# Side-chain preferences of a minibinder against an SMI1/KNR4 family protein

The binder covered a mixed surface on its target, an SMI1/KNR4 family protein: acidic strands, glycine-rich loops and a helical patch bearing both nonpolar and charged side chains. All structures and binding changes described here were computed, and none was measured.

Target sequence: MATEDILVGVDLALKNGCQIDLAGEKSLDLIKKAEITLELKFPPSYKEFLHVFGCGDIAGHEFYGITGSDFTNSGIPDAVWITVRERIDSNLPRQFLIIGEQGNGAYYVLNCECEGAECPVILWWPGLSQADQIKDAEILAQDFGSFFVELIKSSL

Starting minibinder, 73 residues: MREKIAYLRRMAEYYPLKSLRGVKAFLRLVKRVAGFKLDRVGRIPEEFTERYRDYDKREKRRVLMEAIEERLA

A model of the two together, with the target as the first chain:
Amino acid sequence: MATEDILVGVDLALKNGCQIDLAGEKSLDLIKKAEITLELKFPPSYKEFLHVFGCGDIAGHEFYGITGSDFTNSGIPDAVWITVRERIDSNLPRQFLIIGEQGNGAYYVLNCECEGAECPVILWWPGLSQADQIKDAEILAQDFGSFFVELIKSSL
Amino acid sequence: MREKIAYLRRMAEYYPLKSLRGVKAFLRLVKRVAGFKLDRVGRIPEEFTERYRDYDKREKRRVLMEAIEERLA
């Protein structure tokens, strides 16, 4: 199950002695506030990550999430803040939720068109038109849970 | 290296530099982008938040980027 992958990924990182710096549990009410703020429904595996771990670095990868209750006076790794900011700065499509960065100019994003189902993780490049972003989107994983495990594994 | 520094300068605008988590996240980004070992900058987050507490956001970004660029030179 995609939500079980969140625990699998952290366990794998621990077994391999990786650095872990996670913010910790975030309430379901705060996650709902994040969804309302972005006007998006988050997929279950990402909500599980937010609920249990919040945000943080695992095995050298920063997974954006919820850092606190104030999404406006914030910044990376607050996923809500950067998503709103890039809608303004770079015309991020409204259905995309930023969950991390690749380190080369691209963001990792969830394509949240899936109405409570799991959504694919896509590579997104600021500076492309919205049409080009959607048309040329590279799918990296079928869901957040698979992406989470795969990205952690890539650093082992 | 110029393109990597330009990218880091742009990304620094998105990090909350009064927050220990934010400074740590940015320095981890620097390590991933430039391959720089964090052990040489391991105390920068604490020293930065204390020394430059009263600087505005623009000034904090400037001094942090100067320290990073100096260590990458």
């Amino acid at each position: 199950m995609a939500t079980e992958d969140i625990l699998v990924g952290v366990d794998l990182a621990l077994k391999n002695g990786c650095q872990i710096d996670l913010a910790g549990e975030k309430s379901l009410d705060l996650i709902k506030k994040a969804e309302i703020t972005l006007e998006l429904k988050f997929p279950p595996s990402y909500k599980e990550f937010l609920h249990v771990f919040g945000c943080g670095d695992i095995a050298g990868h920063e997974f954006y999430g919820i850092t606190g209750s104030d999404f406006t006076n914030s910044g990376i790794p607050d996923a809500v803040w950067i998503t709103v900011r890039e809608r303004i700065d770079s015309n991020l499509p409204r259905q995309f939720l930023i969950i991390g960065e690749q380190g080369n100019g691209a963001y990792y994003v969830l394509n949240c068109e899936c109405e409570g189902a799991e959504c694919p993780v896509i590579l997104w490049w600021p500076g492309l038109s919205q049409a080009d972003q959607i048309k040329d989107a590279e799918i990296l994983a079928q869901d957040f849970g698979s992406f989470f495990v795969e990205l952690i594994k890539s650093s082992l | 290296m110029r393109e990597k520094i330009a990218y880091l300068r742009r990304m620094a605008e998105y990090y909350p530099l009064k927050s220990l988590r934010g400074v740590k996240a940015f320095l981890r980004l620097v390590k991933r982008v430039a391959g720089f070992k964090l052990d040489r900058v391991g105390r920068i987050p604490e020293e930065f938040t204390e020394r430059y507490r009263d600087y505005d956001k623009r000034e904090k970004r400037r001094v942090l980027m100067e320290a990073i660029e100096e260590r990458l030179a």

Each round altered the working design, the best variant up to that point, and only improvements were carried forward.

## 1. Position 16

The first swap was P to D at position 16, where a loop proline rested against target G75. Owing to this swap, the modelled complex strengthened, and D16 entered the working design. The aspartate touched target S74 and G75 and formed a backbone hydrogen bond with I76, while binder Y15 bonded to target E101. Proline lacks an amide hydrogen, so its replacement probably enabled the backbone pairing.

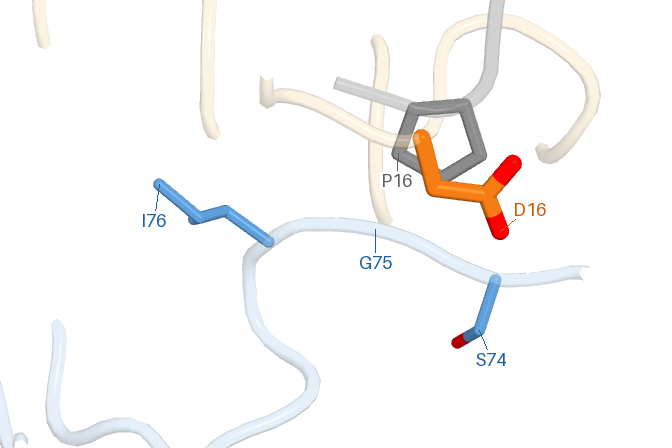
P (gray) to D (orange) at position 16, with target S74, G75 and I76 in blue. Each close-up shows one of several predicted models, with close polar atoms joined by dashes; the discussion ignores those that don't recur across predictions.

## 2. Position 16

D to V at position 16 replaced the aspartate lying along target S74 to I76. Predicted affinity diminished relative to the working design. Valine touched only target S74, suggesting that an amide hydrogen was insufficient without a side chain suited to the loop's shape.

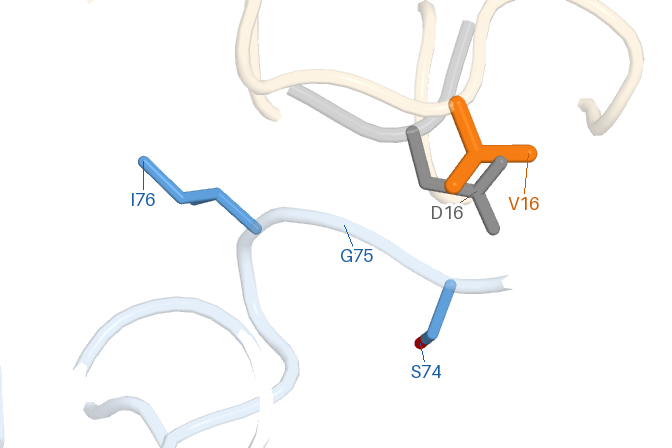
D to V at position 16, beside target S74, G75 and I76.

## 3. Position 32

R to K at position 32 altered a second-helix residue that bonded to the target's G60 backbone and paired with E101. The swap was notable for leaving predicted binding unmoved. Lysine kept the salt bridge and bonded to the target's E101 backbone instead, so either cation apparently served.

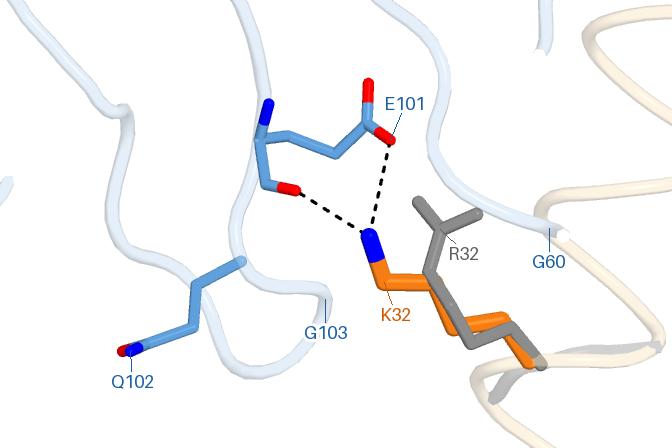
R to K at position 32, with target G60 and E101 to G103.

## 4. Position 72

L to A at position 72 shortened a fourth-helix residue with no lasting target contact. With this swap, the modelled complex held about as before. Alanine likewise stayed off the interface.

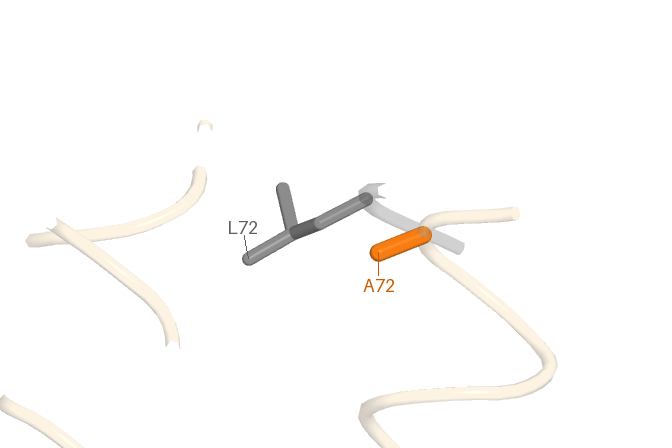
L to A at position 72, with no target residue nearby.

## 5. Positions 21 and 25

R to S at position 21 accompanied A to H at position 25, both in the second helix. The arginine had engaged target D21, A23 and P77, and the alanine target E62. Computed affinity fell below that of the working design. Serine made no persistent contact, while histidine bonded to target E62 and touched P77. The lost salt bridge to target D21, crowding by histidine, or both may have been responsible.

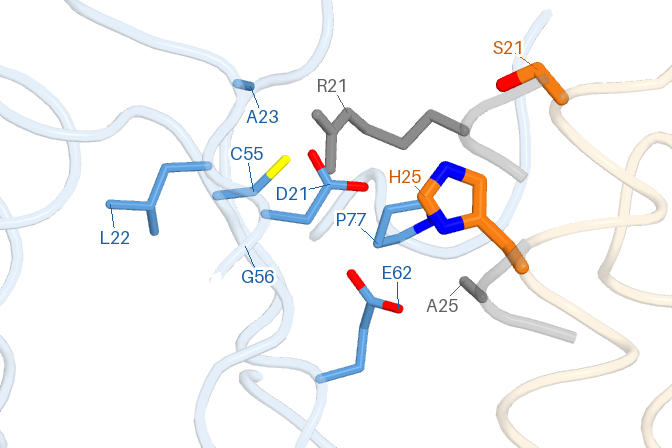
R to S at position 21 and A to H at position 25, near target D21, E62 and P77.

## 6. Position 25

A to Q at position 25 enlarged the side chain facing target E62. The swap merited attention because it severely impaired predicted binding. Glutamine lay against target P77 instead, and several other contacts disappeared, suggesting little room for a large residue.

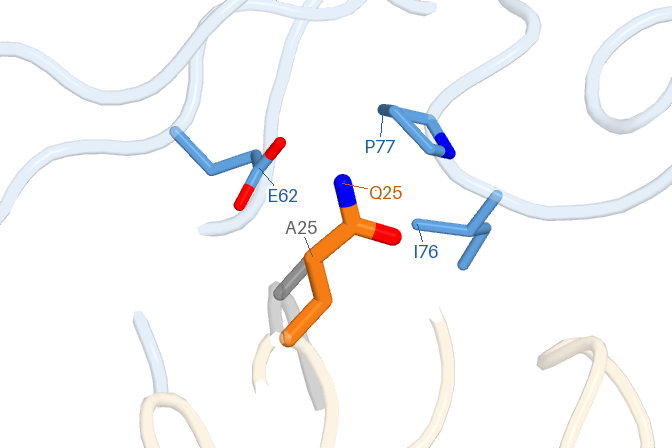
A to Q at position 25, with target E62, I76 and P77.

## 7. Position 13

E to A at position 13 trimmed a first-helix residue that only grazed target W81. After the swap, the modelled complex was about as stable as before. Alanine remained equally peripheral, so the charge seemed dispensable.

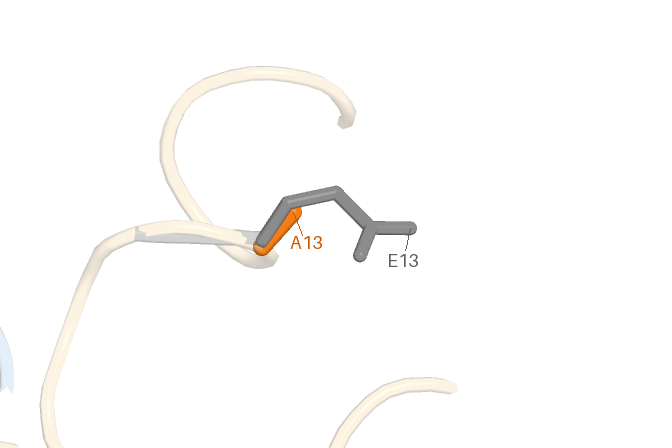
E to A at position 13, with no target residue close enough to draw.

## 8. Positions 18 and 49

K to G at position 18 replaced a loop lysine bonded to target N73, while T to L at position 49 altered a third-helix site outside the interface. Predicted affinity improved, and both swaps joined the working design. Neither new residue held a target contact, but binder R32 gained a hydrogen bond to the target's Q102 backbone, as did binder K57 to target N73. The benefit was presumably indirect and could not be assigned to either swap.

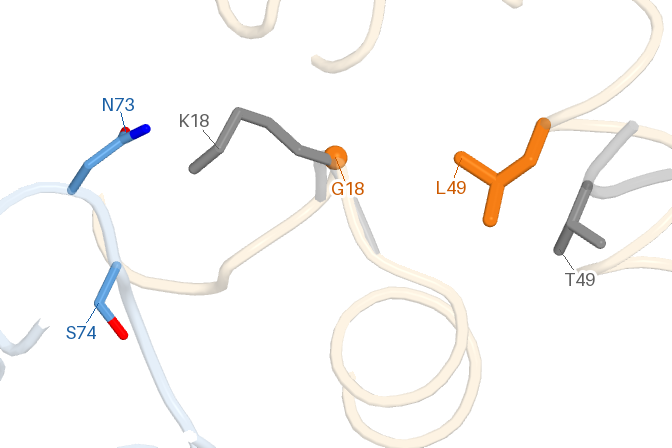
K to G at position 18 and T to L at position 49, with target N73 and S74.

## 9. Positions 21 and 57

R to W at position 21 and K to P at position 57, in the fourth helix, replaced partners of target D21 and N73, respectively. The pair was of interest because predicted binding hardly moved. Proline made no stable contact, but tryptophan spread across target D21, L22, A23 and P77, and binder K24 paired with target D21. These contacts may have offset the lost polar bonds.

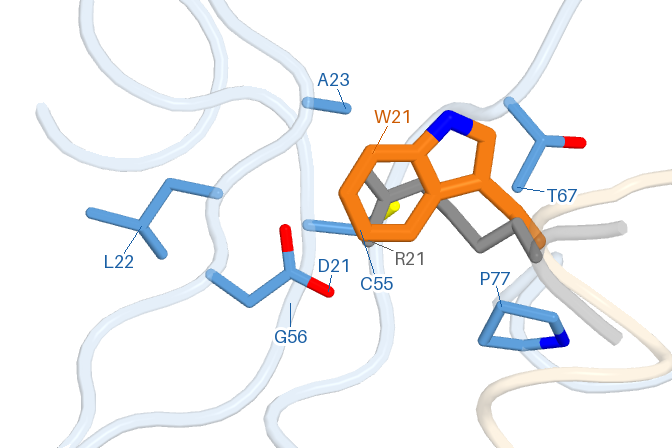
R to W at position 21, near target D21, L22, A23 and P77.

## 10. Positions 14 and 28

Y to R at position 14 came with R to N at position 28. The first-helix tyrosine had covered target I76 and the helical patch, bonding to D89; the second-helix arginine had bridged target D21, D57 and E62. With both swaps, the complex kept roughly its predicted strength. Binder R14 retained much of the packing and paired with target E86 and D89, although close to the like-charged R85. This perhaps compensated for binder N28, which only hydrogen-bonded to target D57.

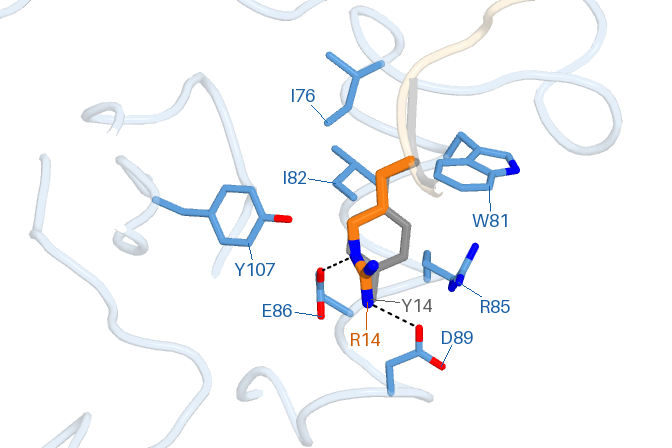
Y to R at position 14, near target I76, W81, R85, E86 and D89.

## 11. Positions 21 and 28

R to K at positions 21 and 28 exchanged both arginines facing the target's acidic cluster of D21, D57 and E62. Predicted affinity dropped far below that of the working design. Binder K21 merely touched target T67 and P77, and binder K28 kept a salt bridge only to target D21. Charge alone apparently could not replace arginine's broad, hydrogen-bonding guanidinium group.

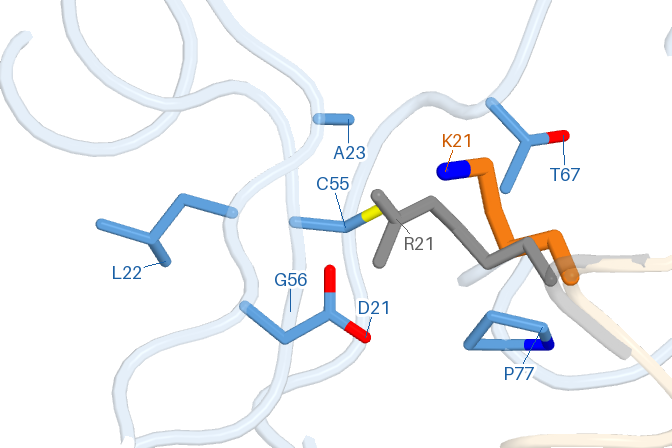
R to K at position 21, near target D21, T67 and P77.

## 12. Positions 18 and 72

G to K at position 18 and L to A at position 72 changed residues lacking sustained target contacts. Owing to the pair, the modelled complex strengthened, and both were kept. The lysine regained its hydrogen bond to target N73, binder K57 shifted to the target's S74 backbone, and the alanine stayed clear. The neutral result of round 4 pointed toward the lysine as the cause, although that test had used a different background.

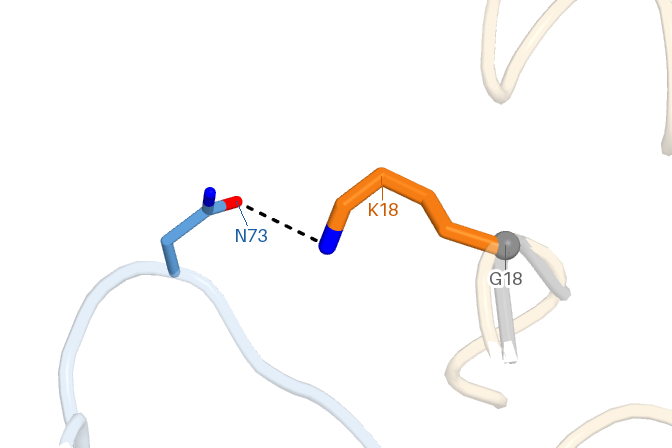
G to K at position 18, beside target N73.

## 13. Positions 14 and 57

Y to W at position 14 and K to Y at position 57 replaced hydrogen-bond partners of target D89 and S74, respectively. Computed affinity declined against the working design. Tryptophan preserved most of the packing but lost target E86 and D89, and the new tyrosine found no lasting partner. Lost polar contacts at either site could explain the decline.

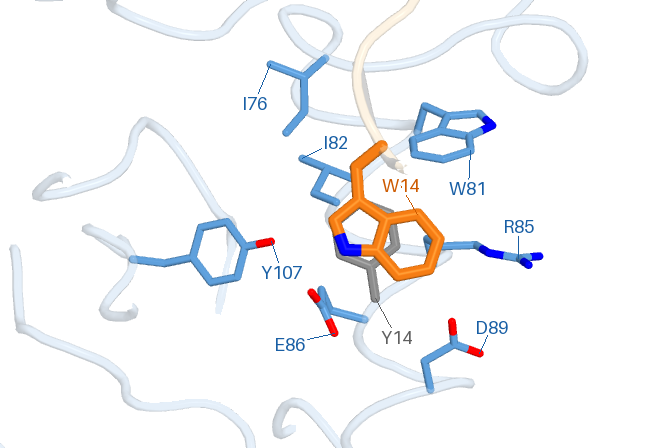
Y to W at position 14, near target I76, W81, I82, R85 and D89.

## 14. Positions 21 and 28

R to Y at position 21 and R to K at position 28 revisited the arginines at the acidic cluster. The combination deserved a look because it impaired predicted binding. Tyrosine touched target A23 and P77 but not D21, while lysine bridged target D21 and D57 but not E62. Thinner coverage of these acids probably contributed.

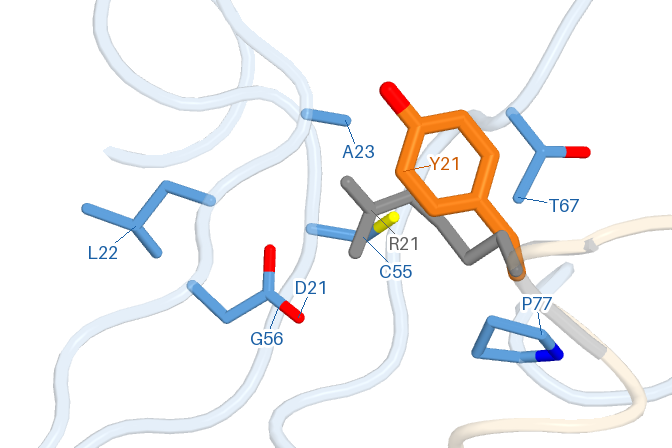
R to Y at position 21, near target D21, A23 and P77.

## 15. Position 11

M to K at position 11 placed a charge where a first-helix methionine lay against target Y107. Owing to this swap, the modelled complex weakened sharply. Lysine bonded to target Y107 and paired with E101, which lost its salt bridge to binder R32. The new bonds probably failed to repay the cost of burying a charge and giving up nonpolar packing.

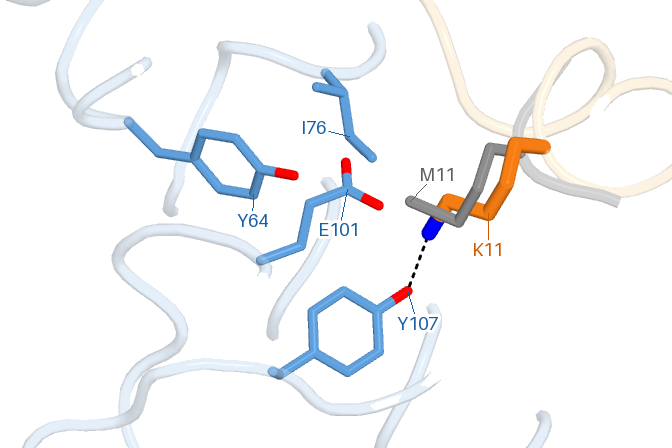
M to K at position 11, with target Y64, I76, E101 and Y107.

## 16. Position 7

Y to R at position 7 removed a first-helix ring resting on target G103 and G105. The swap was instructive because it greatly impaired predicted binding. Arginine bonded to the target's G103 backbone and touched N104, but binder M11 and L29 lost their packing against target Y107 and E101, respectively. The flat ring likely suited the glycine-rich loop and supported neighbouring contacts.

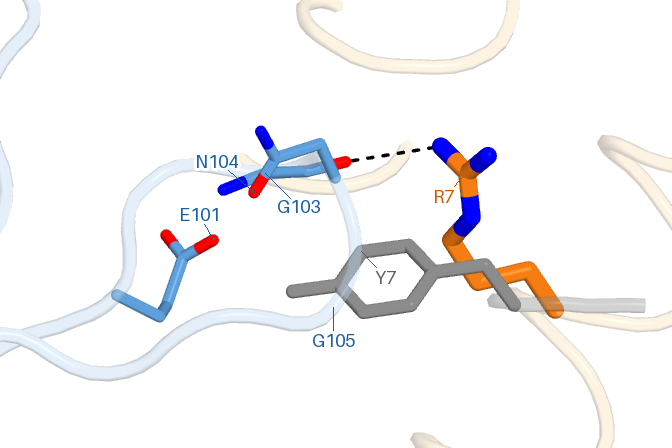
Y to R at position 7, with target E101 and G103 to G105.

## The best design and the target's preferences

The best design came from round 12: MREKIAYLRRMAEYYDLKSLRGVKAFLRLVKRVAGFKLDRVGRIPEEFLERYRDYDKREKRRVLMEAIEERAA

It differed from the start by P to D at position 16, T to L at position 49 and L to A at position 72. Its predicted binding was far better, and its interface was modelled with confidence.

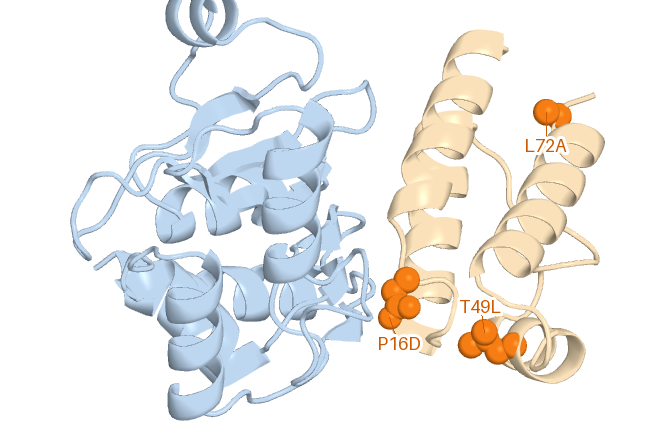
The final complex, with the target pale blue, the binder pale orange and side chains differing from the start as orange spheres.

On the binder, the predictions favored an aromatic Y7 over the glycine-rich loop, a nonpolar M11 against target Y107, a small A25, and D16 for backbone pairing with target I76. Less certainly, they favored K18 near target N73 and a residue at position 14 that both packed and bonded to target D89. Either arginine or lysine served at position 32. Arginines at 21 and 28 suited the acidic cluster, although W21 and N28 were each tolerated alongside another swap. The predictions argued against positive charge at 7 or 11, proline or valine at 16, bulk at 25, and replacing the arginines at 21 and 28 together.